Biochemist: The target is a putative transcriptional regulator from Terriglobus. Each chain is numbered sequentially from its first residue.
Target: MSKKKDKPEKPAATTIAEDAAAMHAISRALADPRRVEVLRMIACSESTSCMDLRTAMTMNPATLSHHMKQLETAGLIETRRDGKLVRATLRKKTWKSYLAHLKSFAA
Starting design, a nanobody: DVQLQESGGGLVQAGGSLRLSCAASGSILSFLVVGWWRQAPGKEREFVARIMDRTKTDLADSVKGRFTISIDSAENTLALQMNRLKPEDTAVYYCFAFRGRVYWGQGTQVTVSS

Modelled complex:
Amino acid sequence: MSKKKDKPEKPAATTIAEDAAAMHAISRALADPRRVEVLRMIACSESTSCMDLRTAMTMNPATLSHHMKQLETAGLIETRRDGKLVRATLRKKTWKSYLAHLKSFAA
Amino acid sequence: DVQLQESGGGLVQAGGSLRLSCAASGSILSFLVVGWWRQAPGKEREFVARIMDRTKTDLADSVKGRFTISIDSAENTLALQMNRLKPEDTAVYYCFAFRGRVYWGQGTQVTVSS
């Protein structure tokens, strides 16, 4: 009988490949300067409503919704409904992982 | 809590100038975005100008070349210099500031006569 498969102490090979694909997706999401502005507004507080983002961005609802979907798909923000309002928050763990990924380029 | 107060509105003839100011109860530099919207009688509020991150300015196409937006950090104010005013610029002008949410001033009336 084959010996029981040991779980790697660190699933480094699979995690690195998945991390790289995820980090490239984040880089693509951040390639649009308007979308970066949306992210910065969301990141500057605990929670930000879409109505306030539209006011500060002077952006129509469909365009803002598109940018927010792209950020959410990349894992950078999460959204939740609060009554009639949609509120957005930064996913800080994703952001920190992305920064660590970029920092590793110069290590 | 954030309080914003506009000043400098009034009556001016077409072609004239006005300078609006917006005073903040906290540091104006603490906001990621500051700016101005306006509302003419019977119309929806419309964007006029903003500063993002203290340096990135955007102006509505209708006011480009005539209006200038600036921060006076020493006075802790946001300013809107309005030149070559037209009757179409007649509106209540609202200061706004964004830090996680939008804060609004009470507005100041600008009336441009022909």
Nothing here has been assayed: the structures are computed, and every effect on binding is a model's prediction.
The first variant carries M52K in CDR2 and F98Y in CDR3. M52 packs against the target's E37, R40 and M41, while F98 lies against its M41, C44, T48, D52 and A56. Do these mutations cost us anything in binding to the target?

Structural biologist: No, the variant is predicted to gain binding, so K52 and Y98 are carried forward. K52 forms a salt bridge with the target's E37, replacing the one from R50. Y98 keeps most of F98's packing, and its side chain adds hydrogen bonds to T48 and the backbone of M41. The new polar contacts probably help, but the two mutations can't be credited separately.

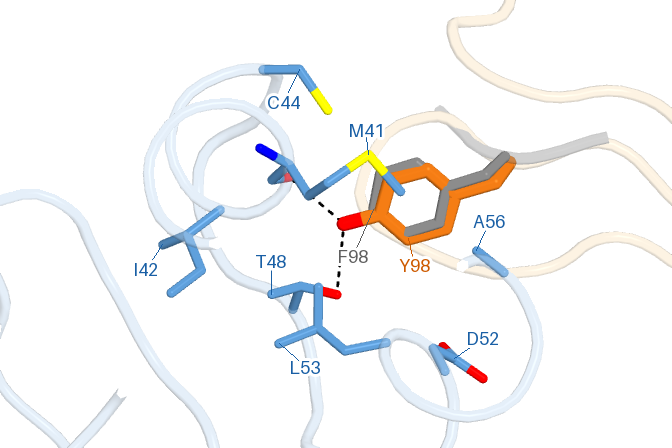
Close-up of F98Y, with the old side chain gray, the new one orange and target residues, including M41, T48 and D52, in blue. In every panel, a dashed line is a polar contact in that particular model; the text goes by what most predictions agree on, which may be fewer bonds.

Biochemist: Next, K52I and Y98F together. K52 holds that salt bridge with the target's E37, and Y98 has its packing plus the hydrogen bonds to M41 and T48. Is this a neutral change as far as binding goes?

Structural biologist: No, it's predicted to be detrimental, so the working design keeps K52 and Y98. I52 only grazes the target's E37 and M41. F98 still packs well, but its hydrogen bonds are gone. The binder's K56 picks up a salt bridge with E37, apparently without making up the difference. Losing polar partners at both positions is the likely reason.

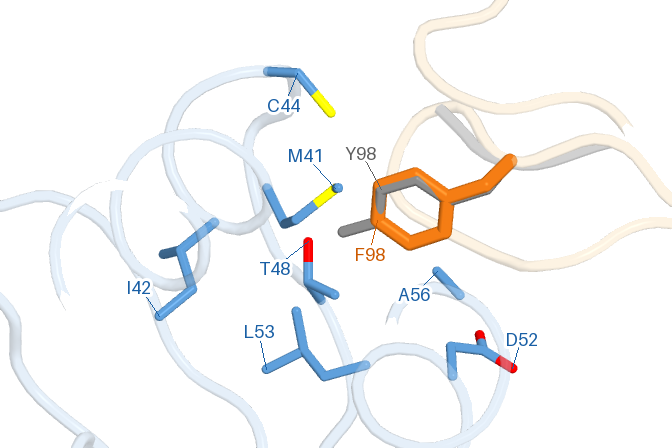
Close-up of Y98F, with the target's M41, C44, T48, D52 and A56 among the residues drawn.

Biochemist: Now R50G in CDR2 with V102I in CDR3. R50's side chain hydrogen-bonds to the target's T58 and to the backbones of A56 and M57. V102 packs on D52 and T55, and its own backbone hydrogen-bonds to D52. How does this variant stack up against the working design on binding?

Structural biologist: Behind it, by prediction, so neither mutation is kept. G50 has no lasting contact with the target. I102 keeps everything V102 had and adds packing on A56, while the binder's F96 loses its own packing there. The contacts don't settle which mutation is at fault.

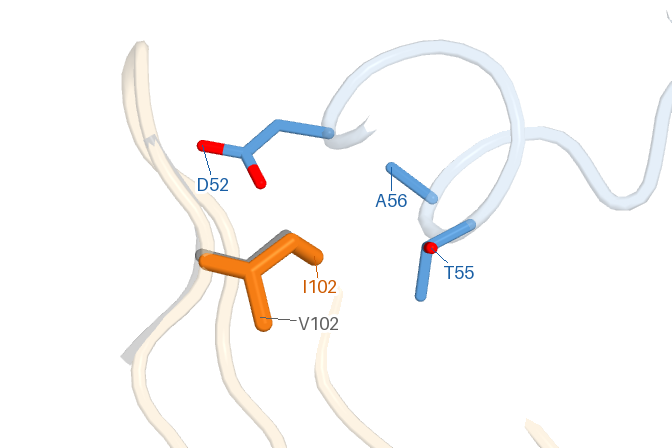
Close-up of V102I, with the target's D52, T55 and A56.

Biochemist: Y98D and R99N come next, side by side in CDR3. Y98 has the contacts we've described, and R99 makes only light contact with the target's C44 and S45. Does the pair cost us anything in binding?

Structural biologist: Yes, a large loss is predicted, and the working design stands. The model gives no reliable placement for this variant, so there are no new contacts to read. Aspartate puts a negative charge where a tyrosine ring packed on M41, C44 and A56, which probably suits that surface poorly.

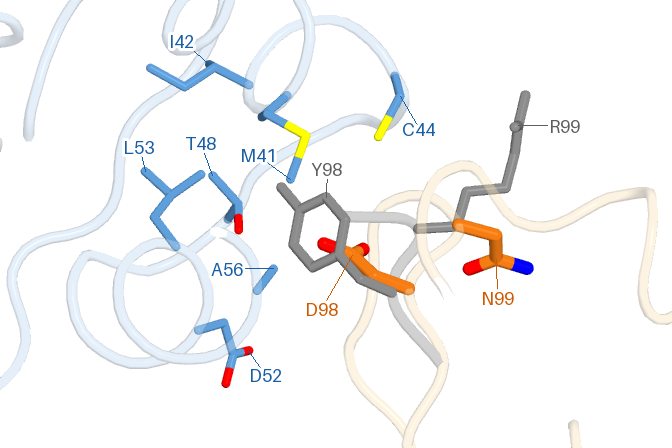
Close-up of Y98D and R99N, laid onto the earlier design's pose, with the target's M41, C44, T48 and D52 among the residues drawn.

Biochemist: R99N appears again, now with F96Y, also in CDR3. F96 packs on the target's A56. Is this variant neutral for binding?

Structural biologist: Yes, roughly neutral by prediction, and the working design is unchanged. Y96 touches the target's T55 and A56 lightly, and N99 touches C44 and S45 much as R99 did. Tyrosine keeps the aromatic ring, which may be why it's tolerated. With R99N doing little harm here, Y98D becomes the main suspect in the previous variant.

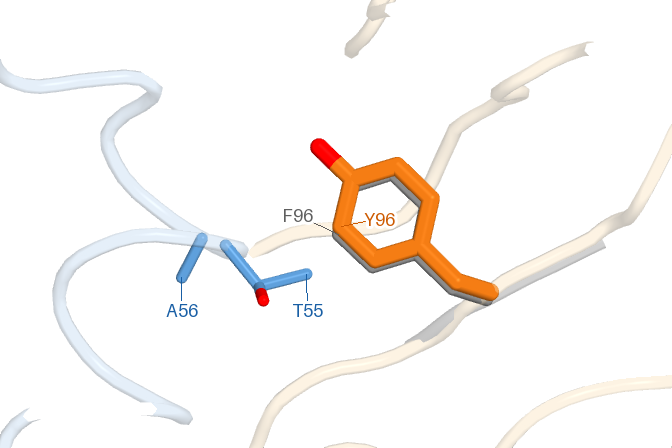
Close-up of F96Y, with the target's T55 and A56.

Biochemist: Then V33T in CDR1 with R50L in CDR2. V33 packs on the target's M41, and R50 has its hydrogen bonds to T58 and the backbones of A56 and M57. How does the variant compare with the working design?

Structural biologist: They're predicted to be about level, so V33 and R50 stay. T33 packs on the target's A56 instead of M41. L50 packs on T58, and the binder's D58 gains a hydrogen bond to T58. These new contacts may offset the hydrogen bonds lost with R50.

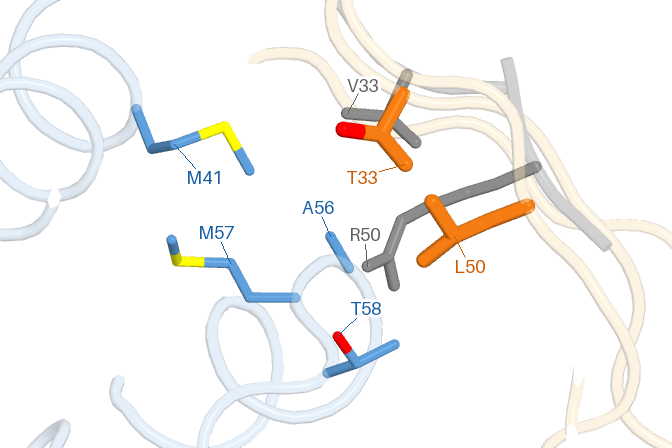
Close-up of V33T and R50L, with the target's M41, A56, M57 and T58.

Biochemist: L32I in CDR1 is paired with Y98V. L32 packs on the target's R40, M41 and C44, and Y98 both packs and hydrogen-bonds. Do we pay for this in binding?

Structural biologist: Yes, heavily, according to the model, and both original residues remain. The predicted pose is too uncertain to show what I32 or V98 touches. Valine has neither tyrosine's ring nor its hydroxyl, a likely part of the loss. How much L32I adds is unknown.

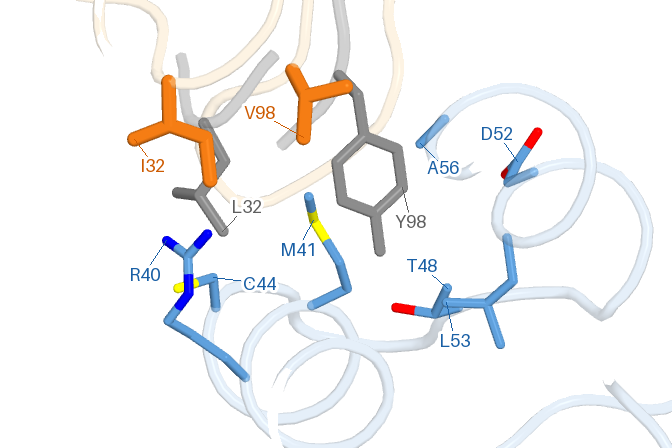
Close-up of L32I and Y98V, with the target's R40, M41, C44 and T48 among the residues drawn.

Biochemist: Y98F returns, this time with T57V in CDR2. T57 has no steady contact with the target. Is the pair neutral?

Structural biologist: No, it's predicted to be detrimental, so T57 and Y98 stay. V57 doesn't reach the target either. F98 packs on M41, C44, T48, D52 and A56 but has lost the hydrogen bonds to M41 and T48. Since position 57 makes no contact before or after, the missing hydroxyl is the likelier cause.

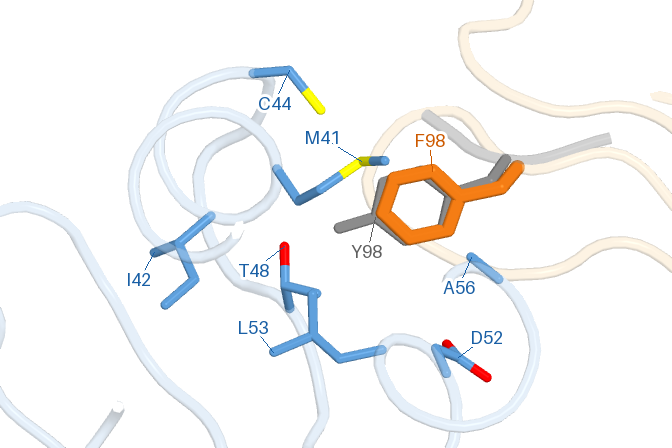
Close-up of Y98F in the variant with T57V, with the target's M41, C44, T48 and D52 among the residues drawn.

Biochemist: The next variant has three mutations: R50I and D53K in CDR2, and R99Y in CDR3. R50 hydrogen-bonds around the target's A56 to T58, D53 forms a salt bridge with R40, and R99 brushes C44 and S45. Where does it land against the working design?

Structural biologist: Far behind it, by prediction, and nothing is carried forward. No trustworthy pose emerges, so the new contacts are unknown. D53K would set a positive charge facing the target's R40, so repulsion is a plausible contributor, though three changes came together.

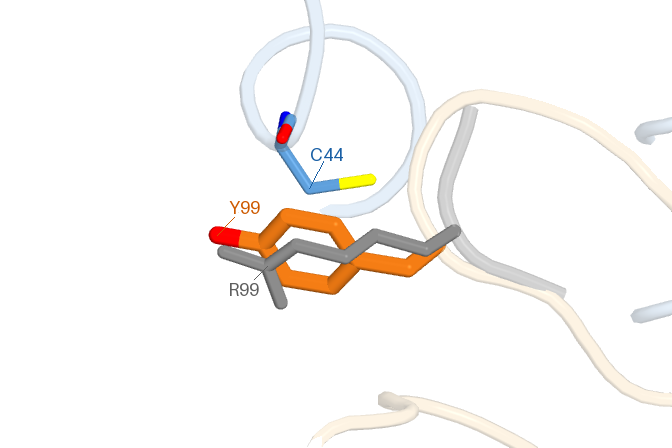
Close-up of R99Y, laid onto the earlier design's pose, with the target's C44.

Biochemist: Y98V is back, with V102K beside it in CDR3. V102 packs on the target's D52 and T55 and hydrogen-bonds to D52 through its backbone. Y98 is as before. Is there a cost in binding?

Structural biologist: Yes, a large one is predicted, and the working design holds. Again, the model can't place the variant confidently. Y98V has now appeared in two variants with large losses, so the missing ring and hydroxyl are a likely common cause. V102K's share can't be isolated.

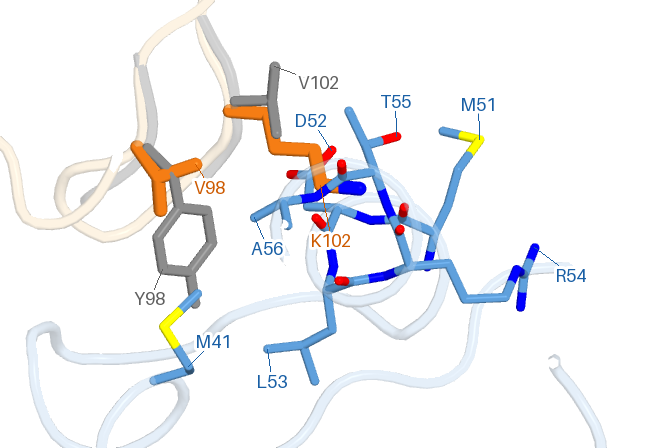
Close-up of Y98V and V102K, laid onto the earlier design's pose, with the target's M41, D52, T55 and A56 among the residues drawn.

Biochemist: What about L32F in CDR1 with V102Y in CDR3? L32 packs on the target's R40, M41 and C44, and V102 covers D52 and T55. Would you call that neutral?

Structural biologist: No, it's predicted to be strongly detrimental, so L32 and V102 stay. There is no dependable pose from which to read contacts. Both new side chains are larger than the old ones, so crowding is possible, but the variant can't say at which position.

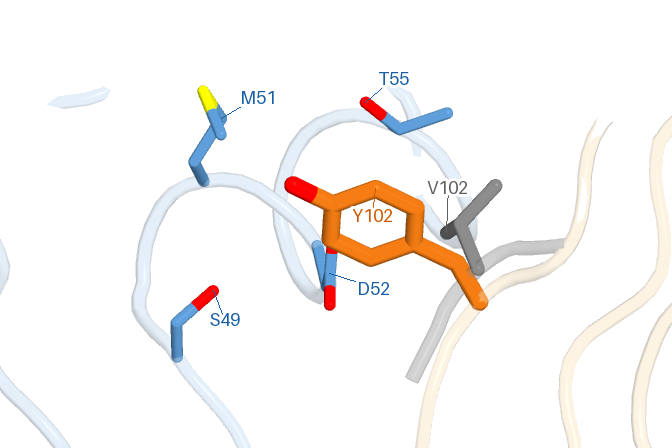
Close-up of V102Y, laid onto the earlier design's pose, with the target's S49, M51, D52 and T55.

Biochemist: Now L29S in CDR1 with R50S in CDR2. L29 has no steady contact with the target, while R50 has its hydrogen bonds to T58 and the backbones of A56 and M57. How does this one stack up?

Structural biologist: Ahead of the working design, by prediction, so S29 and S50 are carried forward. Neither serine makes a lasting contact with the target. The binder's F96 now packs on T55 as well as A56. That small gain hardly explains the result, but R50's hydrogen bonds do look dispensable here.

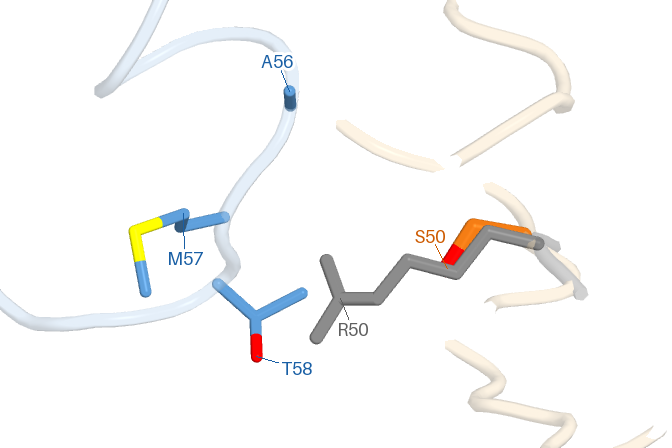
Close-up of R50S, with the target's A56, M57 and T58.

Biochemist: Three mutations again: L32R, K52Y and G100Q, one in each CDR. In the working design L32 packs on the target's M41 and C44, K52 pairs with E37, and G100's backbone hydrogen-bonds to T48. Does the trio cost us binding?

Structural biologist: Yes, a large loss is predicted, and all three original residues are kept. The model doesn't settle on a pose for the new side chains. Arginine at 32 would bring a charge to a spot where leucine packs on nonpolar side chains, a plausible problem among three possible ones.

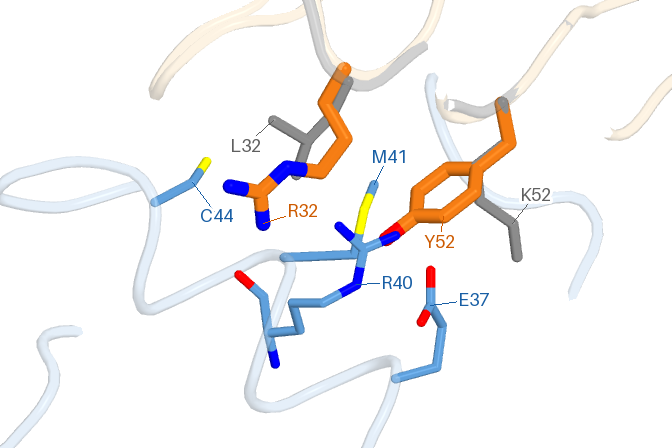
Close-up of L32R and K52Y, laid onto the earlier design's pose, with the target's E37, R40, M41 and C44.

Biochemist: F96I and R99A, both in CDR3. F96 packs on the target's T55 and A56, and R99 lightly meets C44 and S45. Is this change neutral?

Structural biologist: No, the prediction is detrimental, so F96 and R99 remain. I96 only skims T55, A99 still makes light contact with C44 and S45, and the binder's W37 loses its hydrogen bond to the backbone of T55. Losing the aromatic ring at 96 is the likely reason, since F96Y kept the ring and came out level.

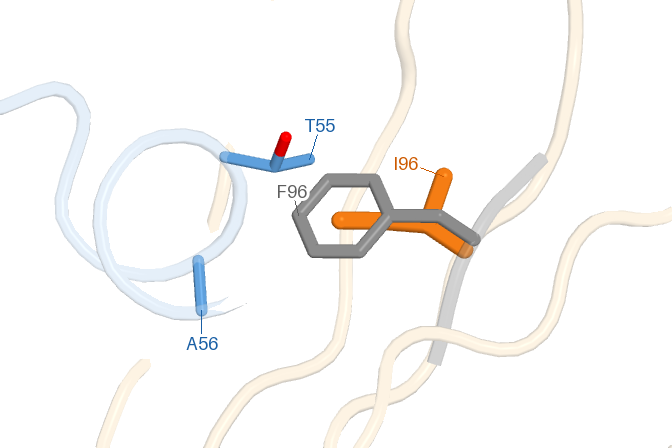
Close-up of F96I, with the target's T55 and A56.

Biochemist: R54N and T57I are both in CDR2, and neither original residue has a steady contact with the target. How does the variant compare?

Structural biologist: Roughly level with the working design, by prediction, so R54 and T57 stay. N54 and I57 don't reach the target either, which fits the small effect.

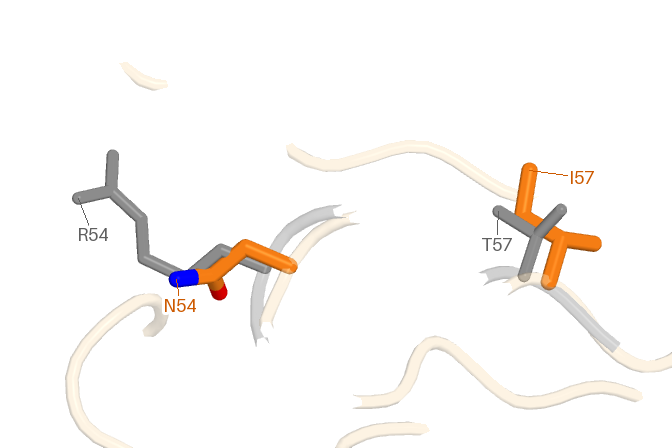
Close-up of R54N and T57I, with no target residue near enough to be drawn.

Biochemist: In CDR3, G100L comes with R101K. G100 gives the backbone hydrogen bond to the target's T48, and R101 lightly touches T48 and D52. Any cost in binding?

Structural biologist: Yes, a large one by prediction, so G100 and R101 stay. The variant has no reliable pose. Leucine adds bulk where glycine has no side chain, while lysine keeps arginine's charge, so G100L is the likelier culprit, though not a proven one.

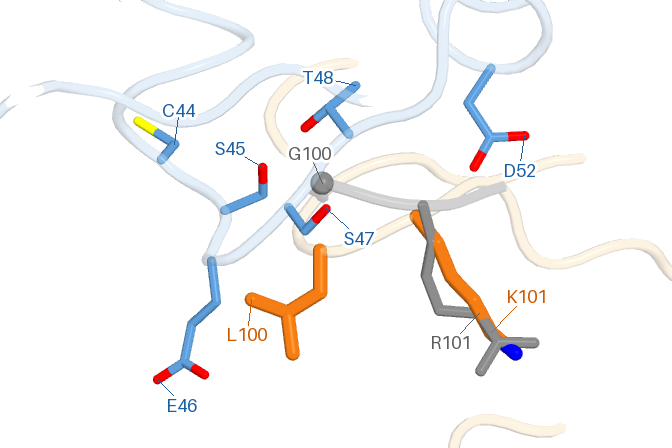
Close-up of G100L and R101K, with the target's C44, S45, T48 and D52 among the residues drawn.

Biochemist: Next, S30A in CDR1 with R54N and T55G in CDR2. None of the three original residues has a steady contact with the target. Is this neutral for binding?

Structural biologist: No, it's predicted to be beneficial, and all three mutations are carried forward. The new residues don't touch the target either. Elsewhere, the binder's L32 packs on R40 again, F96 loses its packing on T55, and D53 no longer sits close to the like-charged E37. Easing that repulsion may help. R54N was also in a level variant, so it's unlikely to be the whole story.

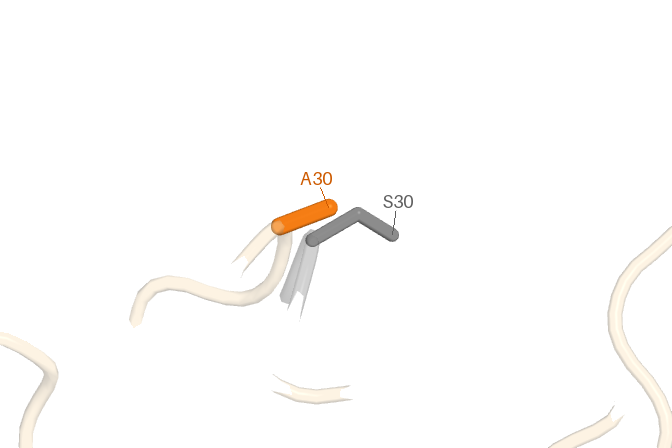
Close-up of S30A, with no target residue near enough to be drawn.

Biochemist: And D53S in CDR2 with Y98L in CDR3? D53 forms the salt bridge with the target's R40. Y98 packs on M41, D52 and A56 and hydrogen-bonds to T48 and the backbone of M41. How does it stack up?

Structural biologist: Far behind the working design, by prediction, so D53 and Y98 stay. The pose is too uncertain to give contacts. Neither serine nor leucine can replace the polar interactions of the residue it displaces, which probably contributes, but the two effects can't be separated.

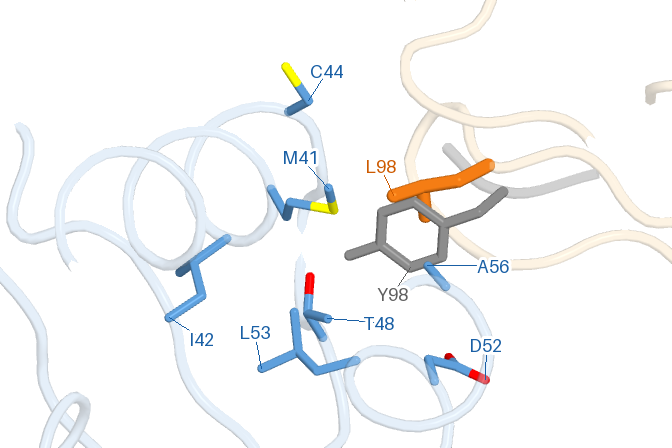
Close-up of Y98L, with the target's M41, C44, T48 and D52 among the residues drawn.

Biochemist: Which design is the overall best?

Structural biologist: The variant that added S30A, R54N and T55G. It also carries L29S, R50S, M52K and F98Y, and it's predicted to bind far better than the starting design.
Final design: DVQLQESGGGLVQAGGSLRLSCAASGSISAFLVVGWWRQAPGKEREFVASIKDNGKTDLADSVKGRFTISIDSAENTLALQMNRLKPEDTAVYYCFAYRGRVYWGQGTQVTVSS

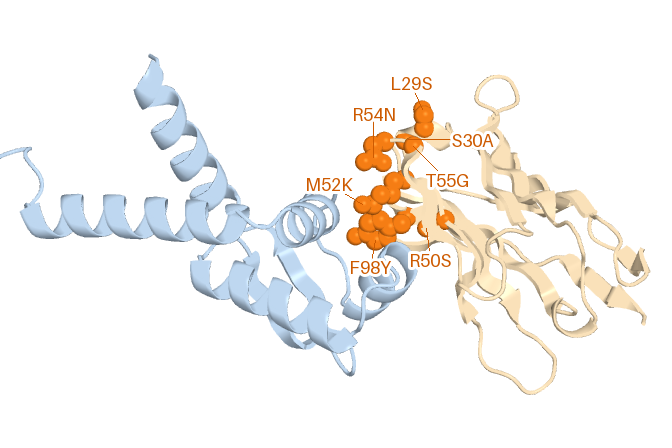
The whole final complex, with the target pale blue, the binder pale orange and the side chains that differ from the start shown as orange spheres.

Biochemist: So what does this target want from a binder?

Structural biologist: The predictions favor a tyrosine at 98, with a ring to pack on the target's M41 and A56 and a hydroxyl to hydrogen-bond. Phenylalanine there came with a loss twice, and aspartate, valine and leucine with large ones, always alongside another mutation.

Charge should complement the target: a lysine at 52 for E37, an aspartate at 53 for R40. Leucine at 32 suits the patch around M41 and C44, and valine at 102 suits D52 and T55. Every replacement tried at 32, 53 or 102 came with a loss, but never alone, so those preferences are less certain. The same goes for glycine at 100, whose backbone reaches T48.

Position 96 appears to want an aromatic side chain near T55 and A56. W37, F47 and W104 in the framework cover T55 and T58, but they were never varied.

Some positions are more forgiving. Threonine at 33 and asparagine at 99 each appeared in a level variant. At 50, serine was part of a gain, leucine of a level result, and glycine and isoleucine of losses, so contact there seems unnecessary but the choice still matters. Changes away from the target, at 29, 30, 54 and 55, were part of gains that the contacts don't fully explain.

What the predictions advise against is a charge swap opposite E37 or R40, a negative charge at 98, or added bulk at 100.